Engineer: The target is the E9imm peptide from Alphaproteobacteria: MAVEKNKELAISLINELRSGCCPDERQEEIASILDKLLPDSNYWDYLIDHVPELSAEEVVERAFDSKPIIL

The starting antibody Fv is: VH: EVQLVESGGGVVQPGGSLRLSCVASGFTFSSYSFNWVRQAPGKGLEWVAFVNYDGSRQYYAESVRGRFTISRDDSKNTVFLQMDSLRPEDTAIYYCAKEAPSEGGGSYRSRFDHWGQGTLVTVSS VL: QSALTQPASVSGSPGQSITISCTGTSSKIARLDYVSWYRQHPGEAPKAIIFDVSKRPSGISNRFSGSKFGNTASLTISGLQAEDEADYYCAAPGLLYTALFGGGTKVTVL

Backbone model:
């Protein structure tokens, strides 16, 4: 389904960002894509503002659970 | 009293290496993330590198990525910056900065609540 | 160019209020909701004066205040004193655990 495909892509992109290896231009590109994929505009807080660090999967699940997709 | 004391700066030729140390005291070291921030002579502040509280994540400014390595040794309350392939543009005072946690106990939000005195790195040719 | 733009200098007389701006000028994500401000006297390390737009760390005078409107953050120093003469930097988180600094503002007390 499109939602599961979007979740898989978002998880992959978050893992790429967390690698620490991305050039700045690629980081911007990933952020732009994630903004379109994830319904919760506050997903960045789940990503960076949690101790212990949430897995990429947990970040994505929270982003979909807290702001359901509006049809 | 929170203290951060940098050391290991000096004069080095281009292509050389230095290892900076930042010894911390006055707080529970293992609870906090740390950053290196540098300042070239007569210039502004430039963020260089980050290591999170458990050491699992390291991040670098693009200008140093692949040449610098941040690390921490919690048994010695020390943050390190290994600097390889040094260039004249790396000439700066290097500050160690402690990150304040968010109110939720979360990760870093660019809140540098304590800074060391800095250590001077000069790369001359 | 810095991702955050500050004026190069601002001046005021003792007792006046001054304001320093910090504007996002890059396509990179600069989270000004978390902007912080640092003061640096000559020859000294920076010292934090504002976190999270408007919050003062312990020990910082209430003469320092911060605000944000749109993509511009502001630091206001009221009751200007000679000791306020310094360089001032804004900072904000970029992407993930990265940080962005403004170019700095020299404050002169006339």
């Amino acid at each position: 389904m499109a939602v599961e495909k979007n979740k898989e892509l978002a998880i992959s992109l978050i893992n790429e960002l967390r690698s620490g290896c991305c050039p700045d231009e690629r980081q911007e590109e990933i952020a732009s894509i994630l903004d379109k994929l994830l319904p919760d505009s506050n997903y960045w807080d789940y990503l960076i503002d949690h101790v212990p660090e949430l897995s990429a999967e947990e970040v994505v699940e929270r982003a979909f659970d807290s702001k359901p997709i509006i049809l | 009293e929170v203290q951060l004391v940098e050391s290991g700066g000096g004069v080095v030729q281009p292509g050389g290496s230095l290892r900076l140390s930042c010894v911390a005291s006055g707080f529970t070291f293992s609870s906090y993330s740390f950053n290196w921030v540098r300042q070239a002579p007569g210039k502004g502040l430039e963020w260089v590198a980050f290591v999170n509280y458990d050491g699992s994540r390291q991040y670098y400014a693009e200008s140093v990525r692949g040449r610098f390595t941040i690390s921490r040794d919690d048994s010695k309350n020390t943050v390190f910056l290994q600097m390889d392939s040094l260039r004249p543009e790396d000439t700066a005072i290097y500050y160690c900065a402690k990150e304040a946690p968010s109110e939720g106990g979360g990760s870093y939000r660019s809140r540098f609540d304590h800074w060391g005195q800095g250590t001077l790195v000069t790369v001359s040719s | 160019q810095s991702a955050l733009t500050q004026p190069a200098s601002v001046s005021g007389s003792p007792g006046q209020s001054i304001t320093i701006s910090c504007t996002g000028t890059s396509s990179k994500i600069a989270r000004l909701d978390y902007v912080s401000w640092y003061r640096q006297h000559p020859g000294e390390a920076p010292k934090a004066i504002i976190f999270d737009v408007s919050k003062r760390p312990s020990g910082i005078s209430n003469r320092f205040s911060g605000s944000k409107f749109g993509n511009t953050a502001s630091l206001t120093i009221s009751g200007l004193q000679a000791e306020d003469e310094a360089d001032y930097y804004c900072a904000a988180p970029g992407l993930l655990y990265t940080a962005l600094f403004g170019g700095g503002t020299k404050v002169t007390v006339l």

Where do they meet?

Analyst: The site combines a hydrophobic patch, L17, W44, L47 and I48, with acidic D24, E28, D45, D49 and E53. Antibody residues are marked VH or VL, unmarked ones are the target's, and numbering is sequential along each chain. Every structure and binding outcome here is predicted, not measured.

Engineer: Can VL G94I with VL L96R be regarded as beneficial?

Analyst: No, the pair is predicted to be detrimental. In CDR-L3, VL G94 grazes W44, while VL L96 nestles against L17, R18, W44 and L47. The variant has no reliable pose. A positive charge in that greasy patch beside R18 is a plausible cause, but either substitution could contribute.

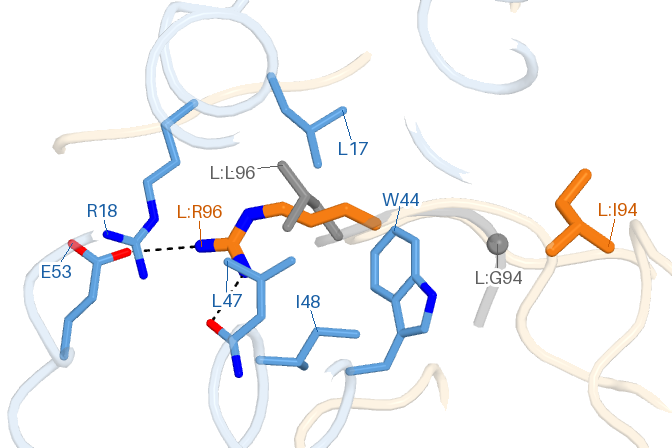
VL L96R and VL G94I near L17, R18 and W44, with old side chains gray, new ones orange and target residues blue. The close-ups each come from a single predicted structure, whose polar contacts are dashed; the description keeps to bonds found in a majority of the models.

Engineer: Say whether VL L95V raises binding.

Analyst: It does in the prediction, and becomes the current lead. This CDR-L3 leucine touches Q27, E28 and W44; valine keeps the first two and trades W44 for L17 and A31. The VL I29 backbone also gains a hydrogen bond to E28, suggesting that the shorter side chain lets the loops settle better.

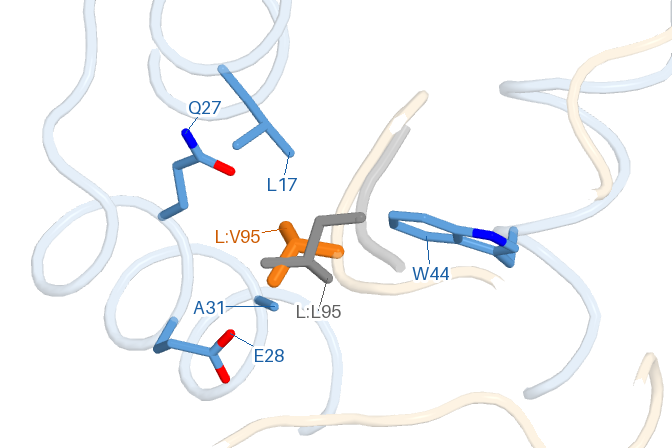
VL L95V with L17, Q27, E28, A31 and W44.

Engineer: Characterise the effect of VL R31K with VL G94T.

Analyst: Strongly unfavourable: predicted binding suffers badly. Lysine in CDR-L1 rests on W44 as arginine does, while threonine loses glycine's light touch there. Hydrogen bonds from VH Y59 to L17 and VL I29 to E28 disappear, as does the VL K28 salt bridge to D24.

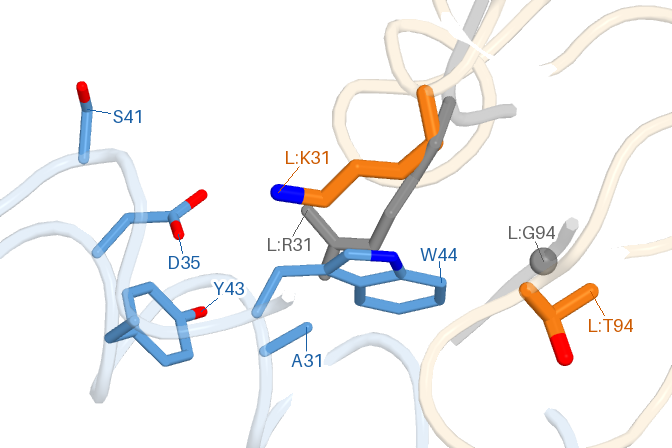
VL R31K and VL G94T near D35, Y43 and W44.

Engineer: Is VH S102N with VL R31K beneficial?

Analyst: No, it is computed to be inconsequential. Asparagine in CDR-H3 preserves serine's hydrogen bond to D49, and lysine stays on W44, though VL V95 leaves E28. Lysine's tolerance here points to VL G94T as the likelier problem in the previous step.

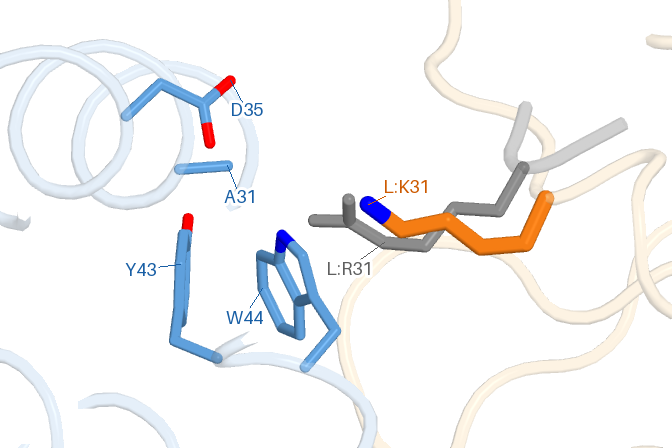
VL R31K with A31, D35, Y43 and W44.

Engineer: Say whether VH E103Y with VH G105P raises binding.

Analyst: It doesn't; it sharply lowers predicted binding. The original CDR-H3 residues brush D49 and V51 respectively. Neither replacement holds a contact, and VH Y108 comes away from I48, perhaps because the loop changes shape.

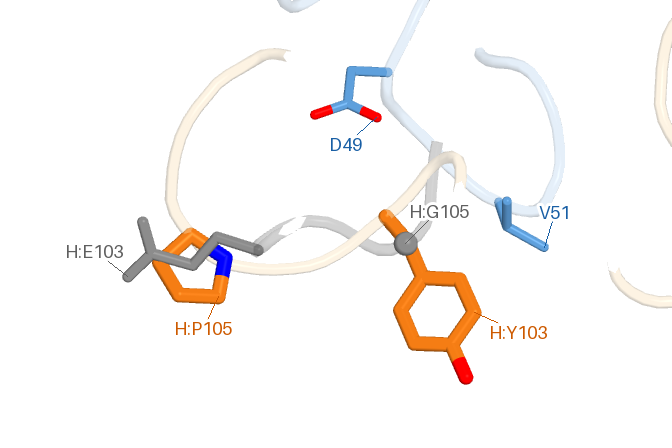
VH G105P and VH E103Y near D49 and V51, with the old binder laid onto the new pose.

Engineer: Characterise VH G105P alone.

Analyst: Unfavourable: modelled binding suffers, though less than with the pair. Proline skims D49 instead of V51, and the links from VH Y59 to L17, VL K28 to D24 and VL I29 to E28 break. Its ring may forbid a backbone shape that glycine allows.

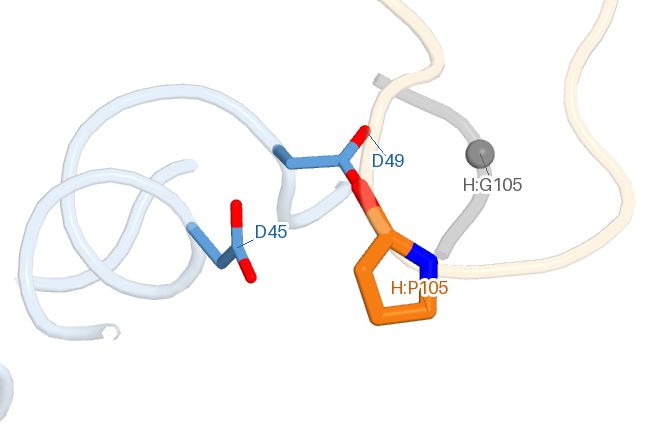
VH G105P near D45 and D49, with the old binder laid onto the new pose.

Engineer: Can VH R57N with VH Y108W be considered helpful?

Analyst: No, it is predicted to be highly detrimental. VH R57 in CDR-H2 bonds to the R18 backbone and forms a salt bridge with E53, while VH Y108 in CDR-H3 lies against I48. No dependable pose emerges. Asparagine lacks arginine's reach and charge, and tryptophan adds bulk, but their effects cannot be separated.

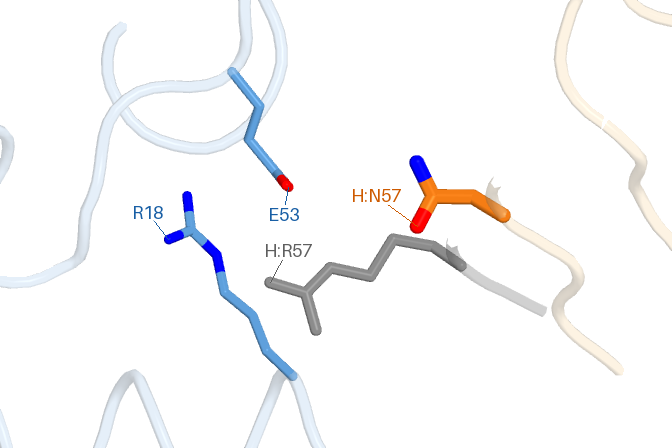
VH R57N with R18 and E53.

Engineer: Does VH R109G raise binding?

Analyst: It doesn't; predicted binding is flat, so the current lead stands. Glycine gives up this CDR-H3 arginine's salt bridges to D45 and D49, and VL Y97 loses its hydrogen bond to E53. The contacts don't explain why this costs so little.

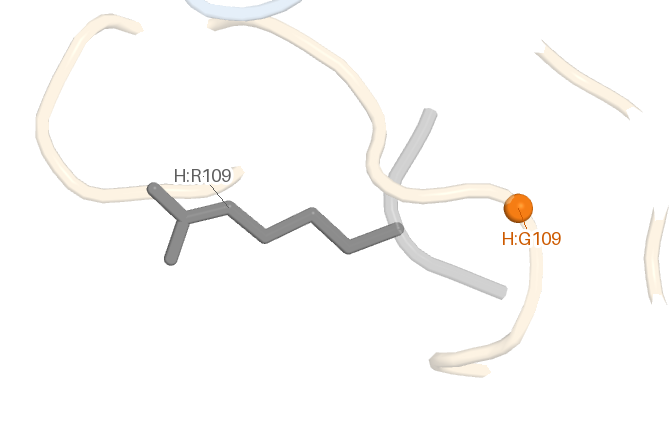
VH R109G, with the old binder laid onto the new pose and no target residue close enough to draw.

Engineer: Characterise VH Y59A with VL R31E.

Analyst: Very unfavourable: computed binding falls steeply. The CDR-H2 tyrosine bonds to the L17 and R18 backbones and leans on G20, and the arginine lies on W44. Neither replacement keeps steady contact. Alanine is probably too short, and glutamate may be repelled by the acidic surface.

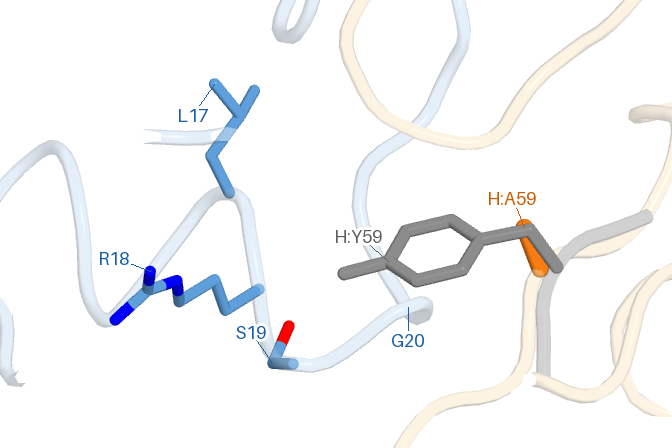
VH Y59A with L17, R18, S19 and G20.

Engineer: Can VH R109K with VL I29V be regarded as beneficial?

Analyst: Yes, it is predicted to be beneficial, and both join the current lead. Lysine drops the D45 salt bridge, keeps the one to D49 and presses against I48 and D49. Valine in CDR-L1 retains the backbone bond to E28 but sheds isoleucine's packing on E28 and A31. Lysine's fit may help, though neither substitution is tested alone.

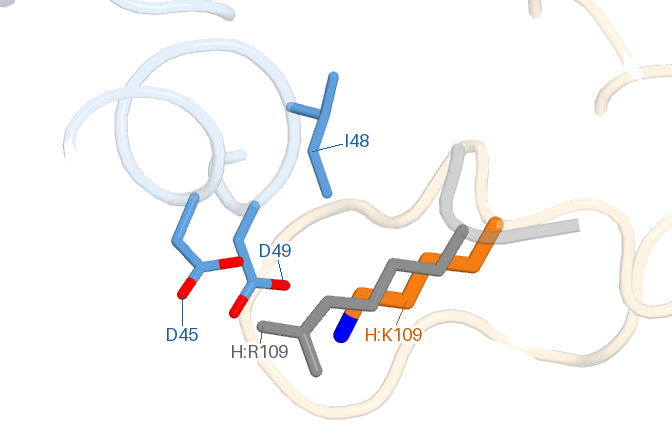
VH R109K with D45, I48 and D49.

Engineer: Say whether VH R57D with VH G106T raises binding.

Analyst: It doesn't; expected binding drops greatly, and the variant cannot be placed with confidence. Aspartate reverses the charge that pairs with E53. Threonine may crowd the spot where VH G106 passes lightly over I48 through V51.

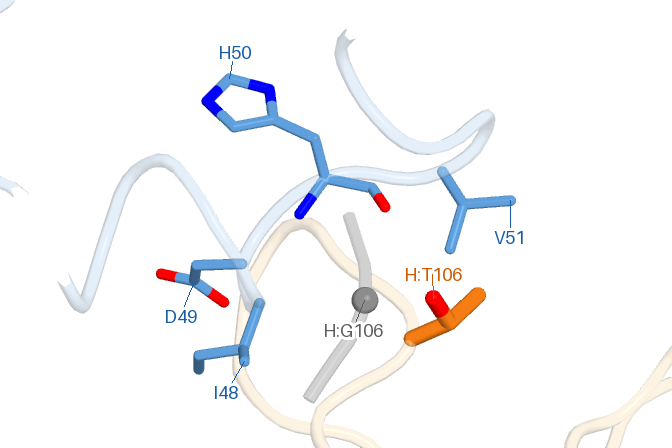
VH G106T near I48, D49, H50 and V51, with the variant laid onto the earlier design's pose.

Engineer: Characterise the effect of VL R31I.

Analyst: Unfavourable: predicted binding suffers. Isoleucine still meets W44, but VL V95 loses E28 and A31. A long, positive side chain may suit this acidic target better.

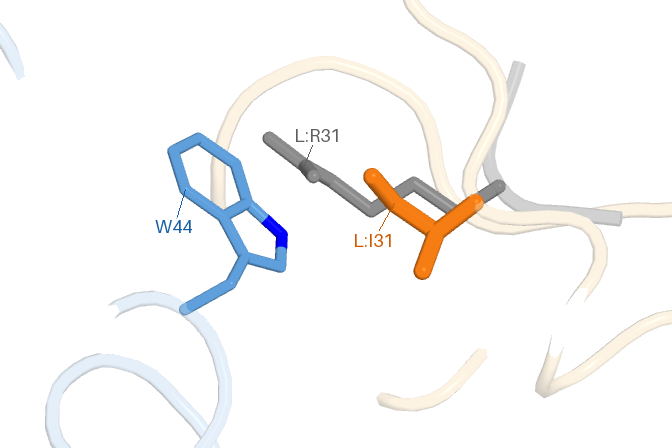
VL R31I beside W44.

Engineer: Is VH Y53T with VL R31L beneficial?

Analyst: No, it is modelled as detrimental. Threonine in CDR-H2 loses tyrosine's contact with V51, while leucine stays on W44. VL V95 trades E28 and A31 for W44, and VL Y34 stops packing there. Again, touching W44 from VL position 31 seems insufficient.

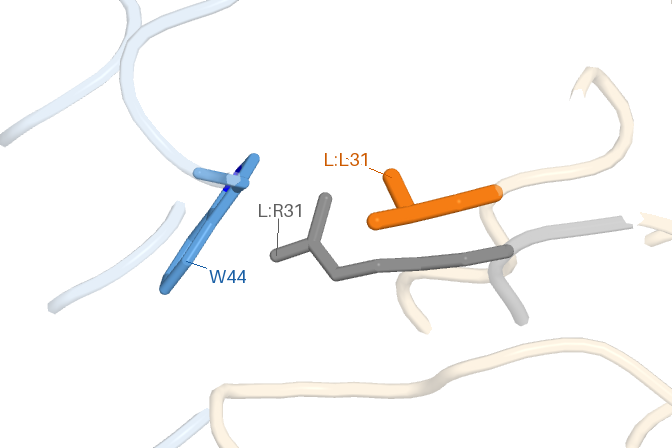
VL R31L beside W44.

Engineer: Say whether VL A30V with VL T98D raises binding.

Analyst: It does, by prediction, and both enter the current lead. VL position 30 has no lasting contact before or after, and VL position 98 only grazes Q27 either way. Elsewhere, VH Y53 bonds to the E53 backbone, VH Y59 meets Q27, and the VL L96 backbone bonds to W44. VH Y108 loses I48, and VL K28 its D24 salt bridge. The benefit therefore looks indirect.

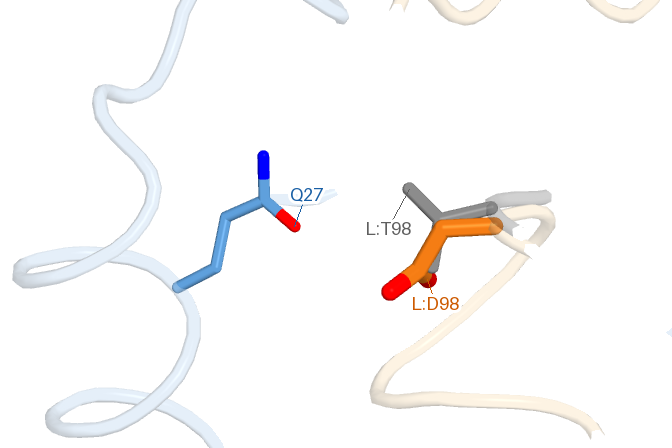
VL T98D beside Q27.

Engineer: Characterise VL V95L with VL L96I.

Analyst: Strongly unfavourable: predicted binding suffers greatly. Both positions lose their backbone hydrogen bonds to W44; the first also loses E28 and the second I48, although VL K28 regains its salt bridge with D24. All these side chains are hydrophobic, so shape probably matters.

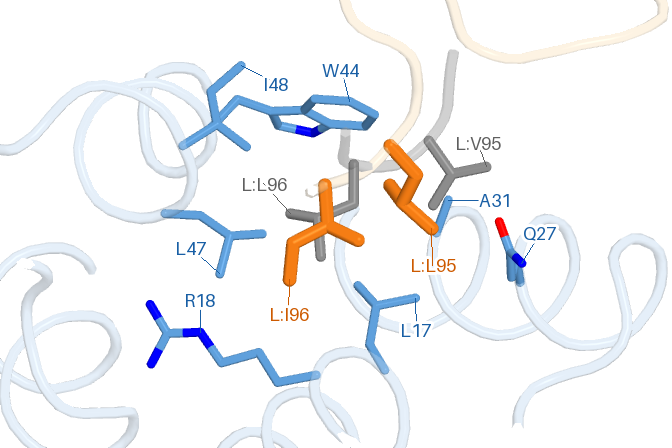
VL V95L and VL L96I near L17, Q27, W44, L47 and I48.

Engineer: Which design is best overall?

Analyst: The one carrying VH R109K and VL I29V, VL A30V, VL L95V and VL T98D, predicted to bind far better than the start: VH: EVQLVESGGGVVQPGGSLRLSCVASGFTFSSYSFNWVRQAPGKGLEWVAFVNYDGSRQYYAESVRGRFTISRDDSKNTVFLQMDSLRPEDTAIYYCAKEAPSEGGGSYKSRFDHWGQGTLVTVSS VL: QSALTQPASVSGSPGQSITISCTGTSSKVVRLDYVSWYRQHPGEAPKAIIFDVSKRPSGISNRFSGSKFGNTASLTISGLQAEDEADYYCAAPGVLYDALFGGGTKVTVL

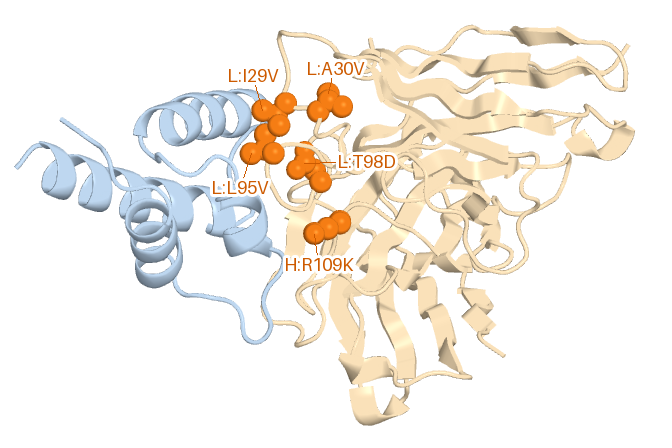
The final complex, with the target pale blue, the binder pale orange and changed side chains as orange spheres.

Engineer: What does this target want from a binder?

Analyst: The predictions favour closely fitted aliphatic side chains, VL V95 and VL L96, on the hydrophobic patch. Around them they favour long, positive VH R57 by E53 and VL R31 on W44, plus tyrosines VH Y53 and VH Y59 bonding to the target's backbone. VH K109 suits D49, although salt bridges from that position appear dispensable.

They disfavour replacing glycine at VL G94, VH G105 or VH G106, putting acids at VH R57 or VL R31, making VL R31 aliphatic, and charging VL L96. Most of these warnings rest on paired substitutions; only VH G105P and VL R31I show a predicted cost on their own.